Student: The target is a phage-related protein from Pseudomonadota: MNEKPIDWRGSSLRDIKNNDIFTPSARKEAGHQLSQVQVGLELDDWKPFDIVGPGTKEIRINLGDGWFRVMYVAKFPEAVYVLHCFKKKTTSTSNHDKEITATRYKALIQERSKK

The starting design is a 91-residue minibinder: HISEEDRIILNILLKEAKKGIKEIDEYLENNPESQELDSPPMRIAYHLRIFAKLTKMALNEEATPEEYEKYVDMMISEFKKIVALTKIVLQ

Modelled complex:
Amino acid sequence: MNEKPIDWRGSSLRDIKNNDIFTPSARKEAGHQLSQVQVGLELDDWKPFDIVGPGTKEIRINLGDGWFRVMYVAKFPEAVYVLHCFKKKTTSTSNHDKEITATRYKALIQERSKK
Amino acid sequence: HISEEDRIILNILLKEAKKGIKEIDEYLENNPESQELDSPPMRIAYHLRIFAKLTKMALNEEATPEEYEKYVDMMISEFKKIVALTKIVLQ
């Protein structure tokens, strides 16, 4: 019972399940890395992404069929919050994906403050 | 930091975890409908990999005694999850 649940924000669960966005191999790798975060292990290849919200981290999945990202926040005790799952078009994260992540981060913080 | 006996045991556990990973991956390859995110077979695959990673971390000579004990405790927890999930799959 030392495993945090995942709270999937917005369309993040639908997006990671969508084969047009995440290939099956990318989804399997994302699940593996998220399960490590759920048990409190630090990933070997993560990047801070605080520009969209303090404590936001990026899972980086680079495969032959593309580059995939999972934006998450794990600092809260109740859950690992997955904010955005997307496939990159370039080596940098697009403003669109940054805006989605930031919007969901702000909504999460507002929701948590009402508790 | 670890005794020679503990190192031998941990290497056996790592070898068994790698064998289990190969077996569950083969099962998933042969049963693609079971590859849903967080299905019991997929969760077995995740937890076997976590167990293997923890075993490697426990074998790392740079681990402090406190880190070693933490990794072993986490290995036990992961093993219990694997057993529970395996019972679900076999039903």

How does it sit on the target?

Tutor: Every structure and binding outcome here is computed rather than measured. The binder's second helix lays Met42, Tyr46, Arg49 and Ile50 along a target helix, from Lys28 to Val39. Binder Leu54, Met57 and Met74 gather around target Leu41, while binder Leu37, in a loop, rests against target Trp8 and Arg27. Binder Arg43 and Lys81 form salt bridges with target Glu3.

Student: With that as the reference, what does Tyr46Phe + Lys53Arg do?

Tutor: Predicted affinity is higher, and this design becomes the reference. Without its hydroxyl, the ring still lies against target Gly31, His32 and Ser35. Arginine keeps the hydrogen bond to target Gln36 and trades a salt bridge with Asp44 for contact with Leu41 and a hydrogen bond to the Glu42 backbone. Its broader tip may help, though neither replacement is tested alone.

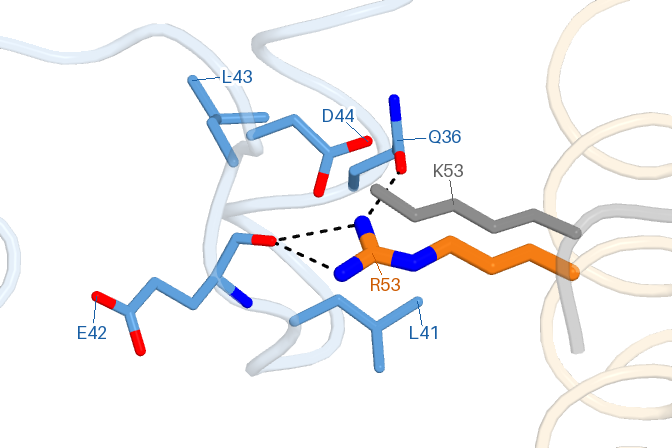
Lys53Arg near target Gln36, Leu41, Glu42 and Asp44, with the old side chain gray, the new one orange and target residues blue. These views use one predicted model apiece and draw its polar contacts as dashes; the text goes by what most predictions agree on, which may be fewer bonds.

Student: What about Phe46Thr + Lys81Tyr?

Tutor: That is a large predicted loss. Threonine hydrogen-bonds to target His32 but no longer covers Gly31 and Ser35, while tyrosine exchanges the salt bridge to target Glu3 for contact with Met1. Binder Arg43 and His47 engage that glutamate instead, apparently without compensating.

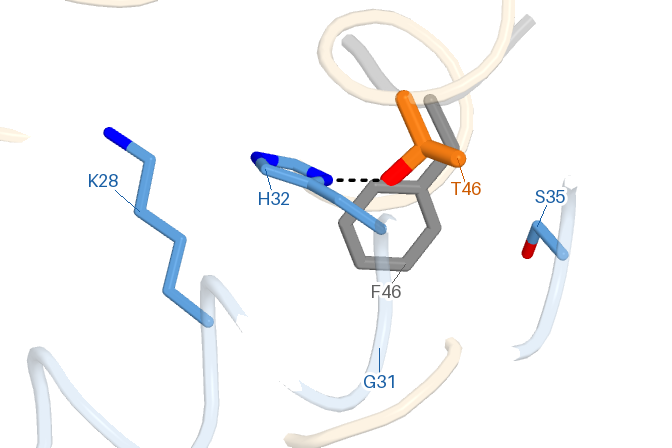
Phe46Thr beside target Lys28, Gly31, His32 and Ser35.

Student: How does Ile50Thr + Lys81Asn fare?

Tutor: It is computed to be unfavorable. Isoleucine fits against target Ser35, Gln36 and Val39, which the smaller, polar threonine only grazes. Neutral asparagine cannot keep the salt bridge to target Glu3. Either could matter, even though binder Arg53 gains a bridge to target Asp44.

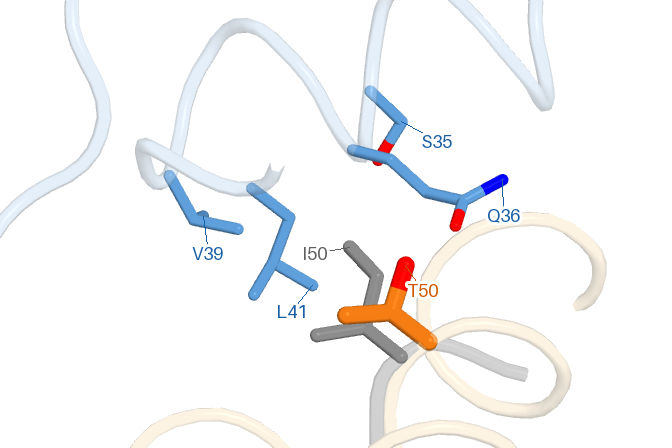
Ile50Thr facing target Ser35, Gln36, Val39 and Leu41.

Student: And Phe46Leu + Arg53His?

Tutor: Predicted affinity is much lower. No reliable binding arrangement emerges, so the new contacts are unknown. Removing both the flat ring over target Gly31 and the long reach to target Glu42 is a plausible cause.

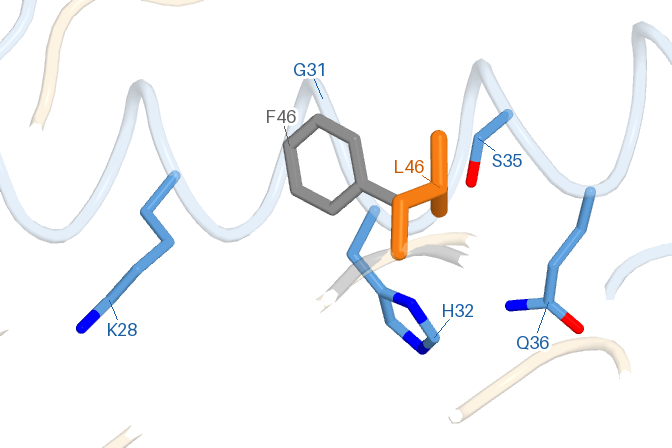
Phe46Leu, overlaid on the reference pose, near target Gly31, His32 and Ser35.

Student: What happens with Glu69Gln + Thr86Ile?

Tutor: The pair is predicted to be tolerated, with essentially no change, and is not carried forward. Both positions lie in the binder's third helix and have no lasting contact with the target before or after.

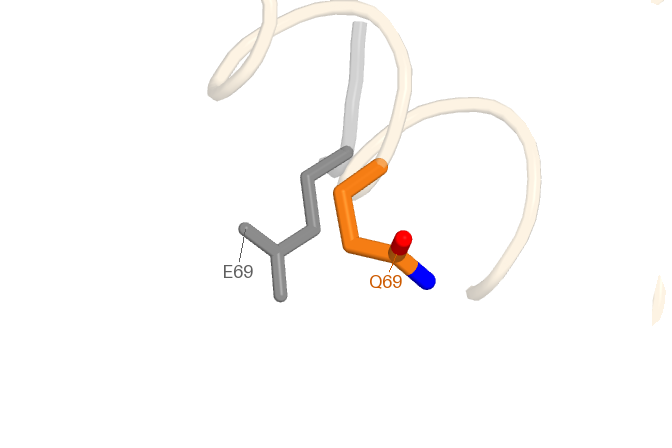
Glu69Gln, with no target residue close enough to draw.

Student: What does Met57Trp + Lys81Thr give?

Tutor: A large predicted loss, with no dependable placement of the binder. Tryptophan may be too bulky where methionine meets target Leu41, and threonine lacks the charge to pair with target Glu3, but both explanations are inferences from the old contacts.

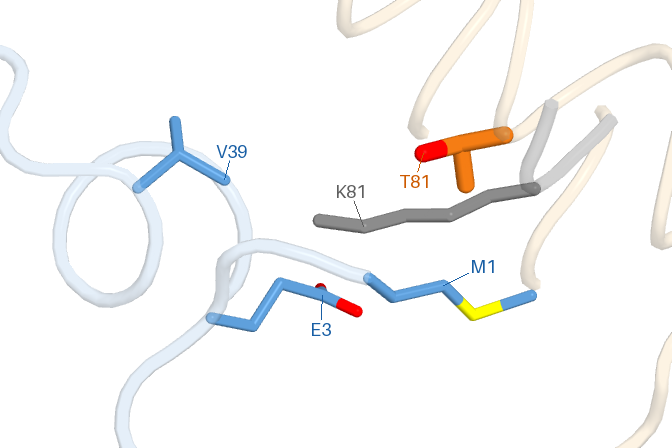
Lys81Thr with target Met1, Glu3 and Val39.

Student: How about Asp38Ser + Ala45Tyr?

Tutor: This is predicted to be advantageous, and both replacements join the reference. Alanine makes no steady contact, whereas tyrosine leans on target Lys28, whose long side chain suits an aromatic face. Binder Arg49 also gains a salt bridge to target Glu29. Loop position 38 has no steady contact either way, so tyrosine is the likelier contributor, though serine cannot be excluded.

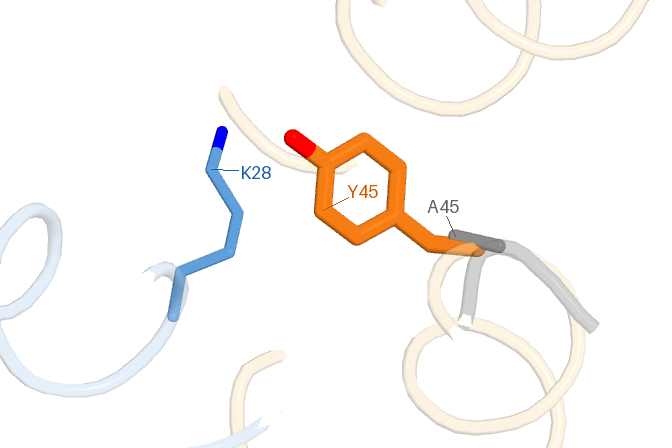
Ala45Tyr beside target Lys28.

Student: What follows from Arg49Thr + Ile50Leu?

Tutor: Predicted affinity is far lower. Threonine retains the hydrogen bond and packing with target His32 but loses the bridge to Glu29. Leucine keeps target Gln36 and Val39, yet both it and binder Phe46 lose target Ser35. Charge and side-chain branching may both matter here.

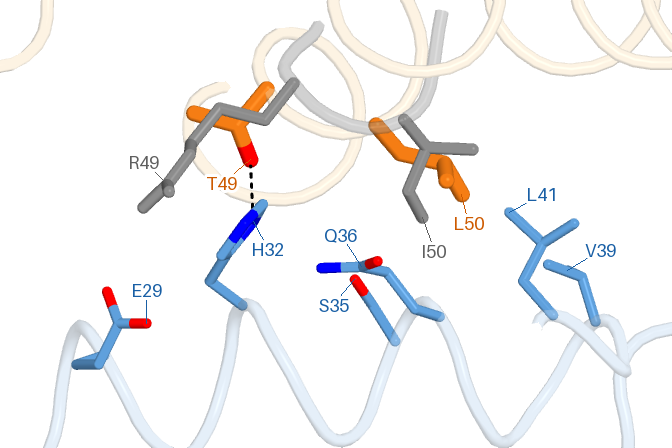
Arg49Thr + Ile50Leu opposite target Glu29, His32, Ser35, Gln36 and Val39.

Student: And Asp25Tyr + Phe46Tyr?

Tutor: It is computed to be unfavorable. Asp25, in the binder's first helix, forms a salt bridge with target Lys28, which tyrosine merely brushes. Position 46 keeps its contacts, so the missing charge is the more visible explanation, although the restored hydroxyl may also cost something. Elsewhere, binder Gln35 gains a hydrogen bond to that lysine, and binder Leu37 loses target Ile16.

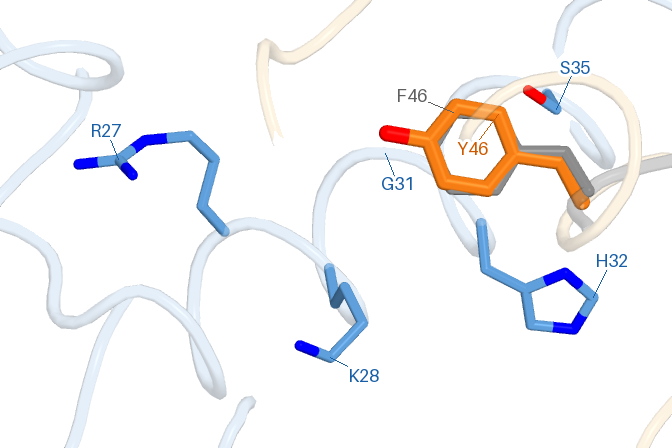
Phe46Tyr near target Gly31, His32 and Ser35.

Student: What is the outcome of Met42Phe + Arg53Leu?

Tutor: It is predicted to be very damaging. Phenylalanine meets target Lys28 as methionine does. Leucine touches target Gln36 but gives up arginine's hydrogen bonds and its contact with target Leu41, which binder Met57 also loses. That suggests a short hydrophobic side chain is insufficient at 53.

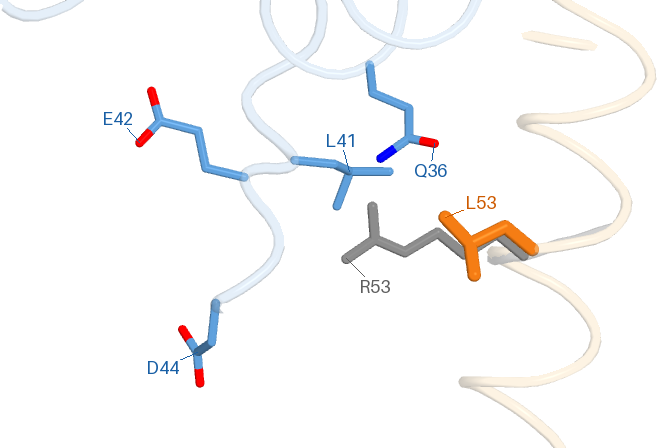
Arg53Leu among target Gln36, Leu41, Glu42 and Asp44.

Student: How does Leu28Ile + Leu54Arg compare?

Tutor: Its predicted affinity is much lower. Binder position 28 loses only a faint contact with target Lys28. At 54, arginine skims target Val39 and Leu41, and the packing of binder Leu54 and Met57 against the latter disappears. A charge probably suits this hydrophobic patch poorly.

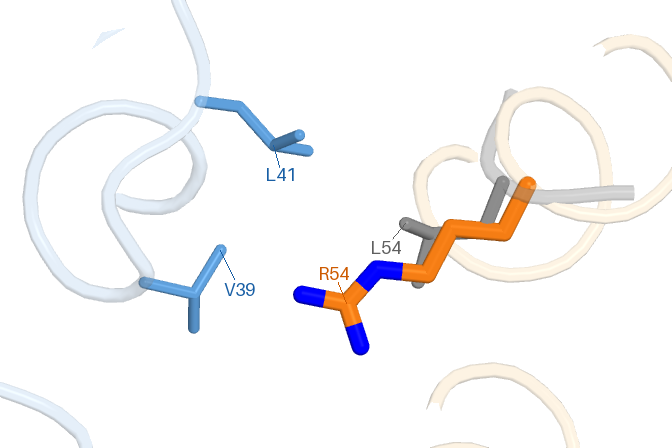
Leu54Arg beside target Val39 and Leu41.

Student: What about His47Lys + Arg49Trp?

Tutor: That is a predicted loss. Lysine turns a marginal contact with target Glu3 into a salt bridge, but tryptophan, while still against target His32, loses the hydrogen bond to it and the bridge to Glu29. Binder Glu78 also comes near the like-charged target Glu3, and binder Met74 loses target Leu41. These costs seem to outweigh the new bridge.

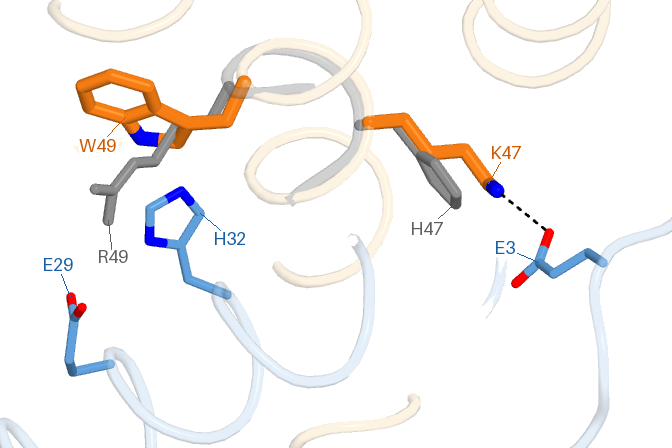
His47Lys + Arg49Trp with target Glu3, Glu29 and His32.

Student: And Tyr45Leu + Phe79His?

Tutor: The design is computed to be strongly unfavorable. Leucine still contacts target Lys28, though binder Arg49 now sits near that positive charge. Position 79 has no steady target contact in either form. The contacts hardly explain so large an effect; histidine might disturb the binder's own packing.

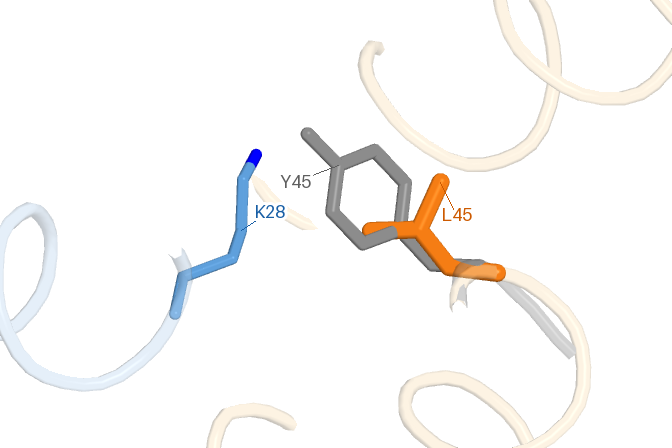
Tyr45Leu next to target Lys28.

Student: What does Leu37Val + Glu78Phe do?

Tutor: It brings a large predicted loss. Leucine spans target Trp8, Ile16 and Arg27, whereas the shorter valine reaches only Arg27. Phenylalanine settles against target Val39, which glutamate only grazes, but binder Ile50 loses that valine and binder Leu54 loses target Leu41. The ring may displace existing packing.

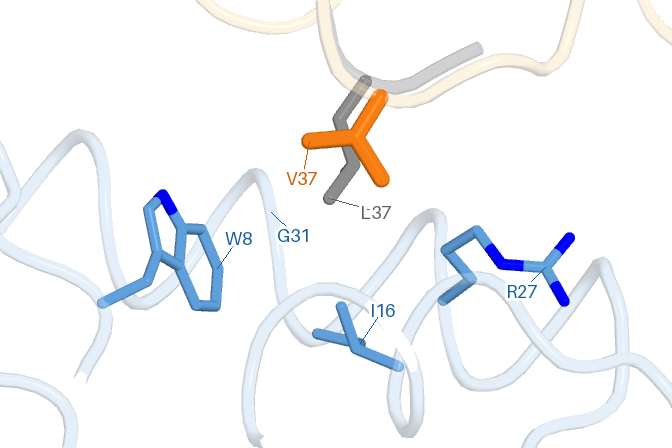
Leu37Val near target Trp8, Ile16 and Arg27.

Student: How does Ser38Lys + Phe46Pro come out?

Tutor: Predicted affinity is far lower, and the complex is too uncertain to assign contacts. Ser38 has no steady target contact to lose. Proline removes the ring covering target Gly31, His32 and Ser35 and, lacking a backbone amide hydrogen, may distort the binder's main contact helix.

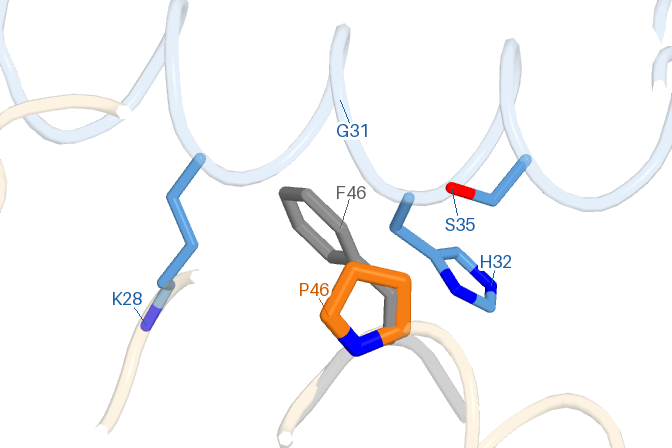
Phe46Pro with target Lys28, Gly31, His32 and Ser35.

Student: What about Ile50Leu + Arg53Gln?

Tutor: It is predicted to be highly damaging. As in the earlier leucine design, binder positions 46 and 50 both lose target Ser35. Glutamine scarcely reaches target Gln36 and loses Leu41 and Glu42, so polarity alone seems a poor substitute for arginine. Binder Glu78 also approaches target Glu3, a possible repulsion.

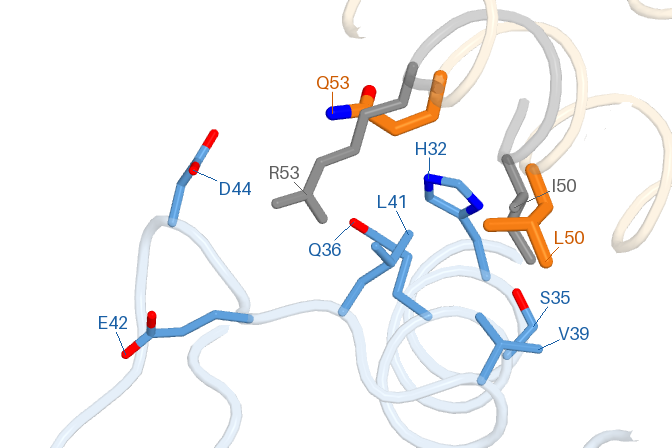
Ile50Leu + Arg53Gln facing target Ser35, Gln36, Val39, Leu41 and Glu42.

Student: And Gln35Trp + Leu37Trp?

Tutor: Predicted affinity is lower. Binder position 35 goes from brushing target Pro24 to resting on Pro24 and Ser25. Tryptophan at 37 keeps leucine's partners and adds target Ala30, Gly31 and Leu34. The contacts do not explain this result: touching more of the target is no guarantee of a predicted gain.

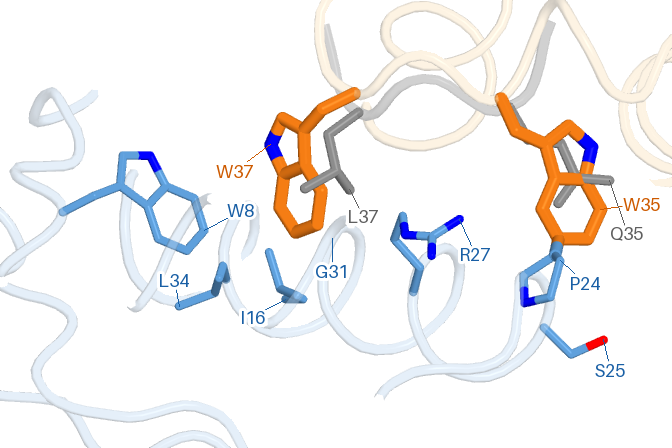
Gln35Trp + Leu37Trp near target Trp8, Ile16, Pro24, Ser25 and Arg27.

Student: What happens with Arg53Val + Ser77His?

Tutor: It is computed to be very unfavorable. Valine cannot make arginine's hydrogen bonds and only skims target His32, Gln36 and Leu41. Histidine trades a glancing contact with target Asn2 for packing against Met1. Binder Ile50 loses target Gln36, and binder Glu78 nears target Glu3. Losing arginine is again a likely contributor.

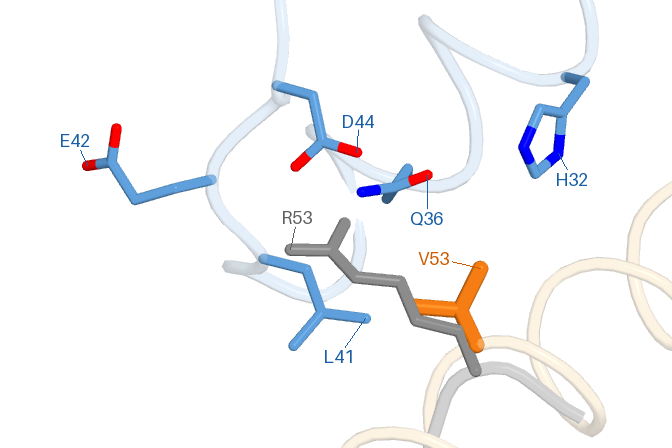
Arg53Val among target His32, Gln36, Leu41 and Glu42.

Student: How does Tyr45Asn + Phe79Ser fare?

Tutor: It is a predicted loss. Asparagine keeps little of tyrosine's contact with target Lys28, and position 79 still makes no steady target contact. Yet the loss is smaller than with Tyr45Leu + Phe79His, which keeps the lysine contact, so that contact alone cannot explain both outcomes.

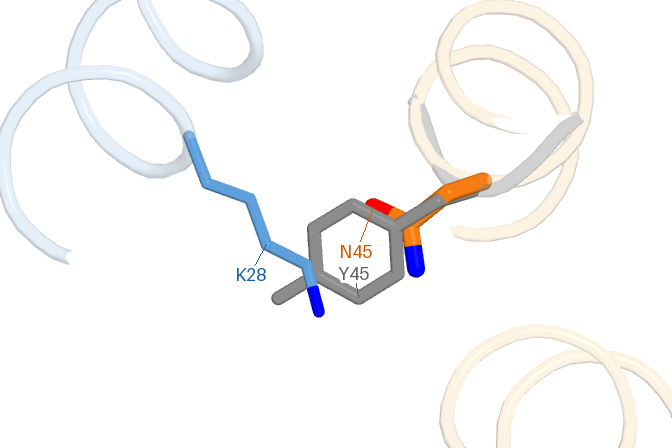
Tyr45Asn beside target Lys28.

Student: Which design is best overall?

Tutor: The one carrying Asp38Ser + Ala45Tyr + Tyr46Phe + Lys53Arg, whose predicted affinity is much higher than the starting design's and whose interface is confidently modelled: HISEEDRIILNILLKEAKKGIKEIDEYLENNPESQELSSPPMRIYFHLRIFARLTKMALNEEATPEEYEKYVDMMISEFKKIVALTKIVLQ

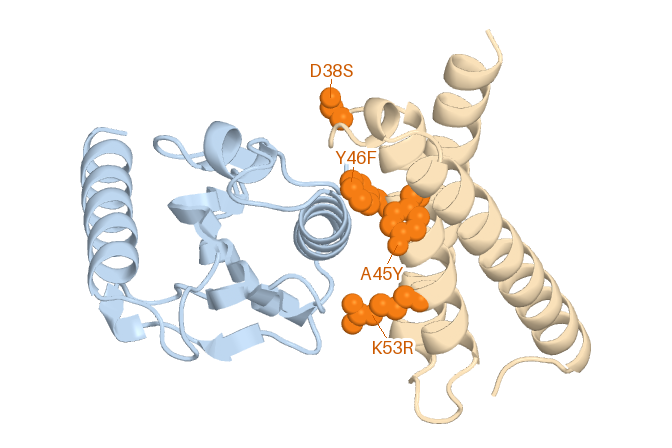
The whole final complex, with the target pale blue, the binder pale orange and side chains that differ from the start as orange spheres.

Student: So what does this target want from a binder?

Tutor: The predictions favor a helix presenting Phe46 over target Gly31, His32 and Ser35, branched Ile50 against target Ser35, Gln36 and Val39, and Arg53 reaching target Gln36 and the Glu42 backbone. They favor hydrophobic Leu54, Met57 and Met74 around target Leu41, Tyr45 and Met42 against target Lys28, and a medium-sized Leu37 by target Trp8. Complementary charges surround these: binder Asp25, Arg49 and Lys81 pair with target Lys28, Glu29 and Glu3, respectively.

They disfavor removing the aromatic ring at binder position 46, shortening 53, swapping isoleucine for leucine or threonine at 50, placing a charge at 54, crowding the loop with tryptophans or giving up those salt bridges. Because the replacements come in pairs, each single-position preference remains an inference.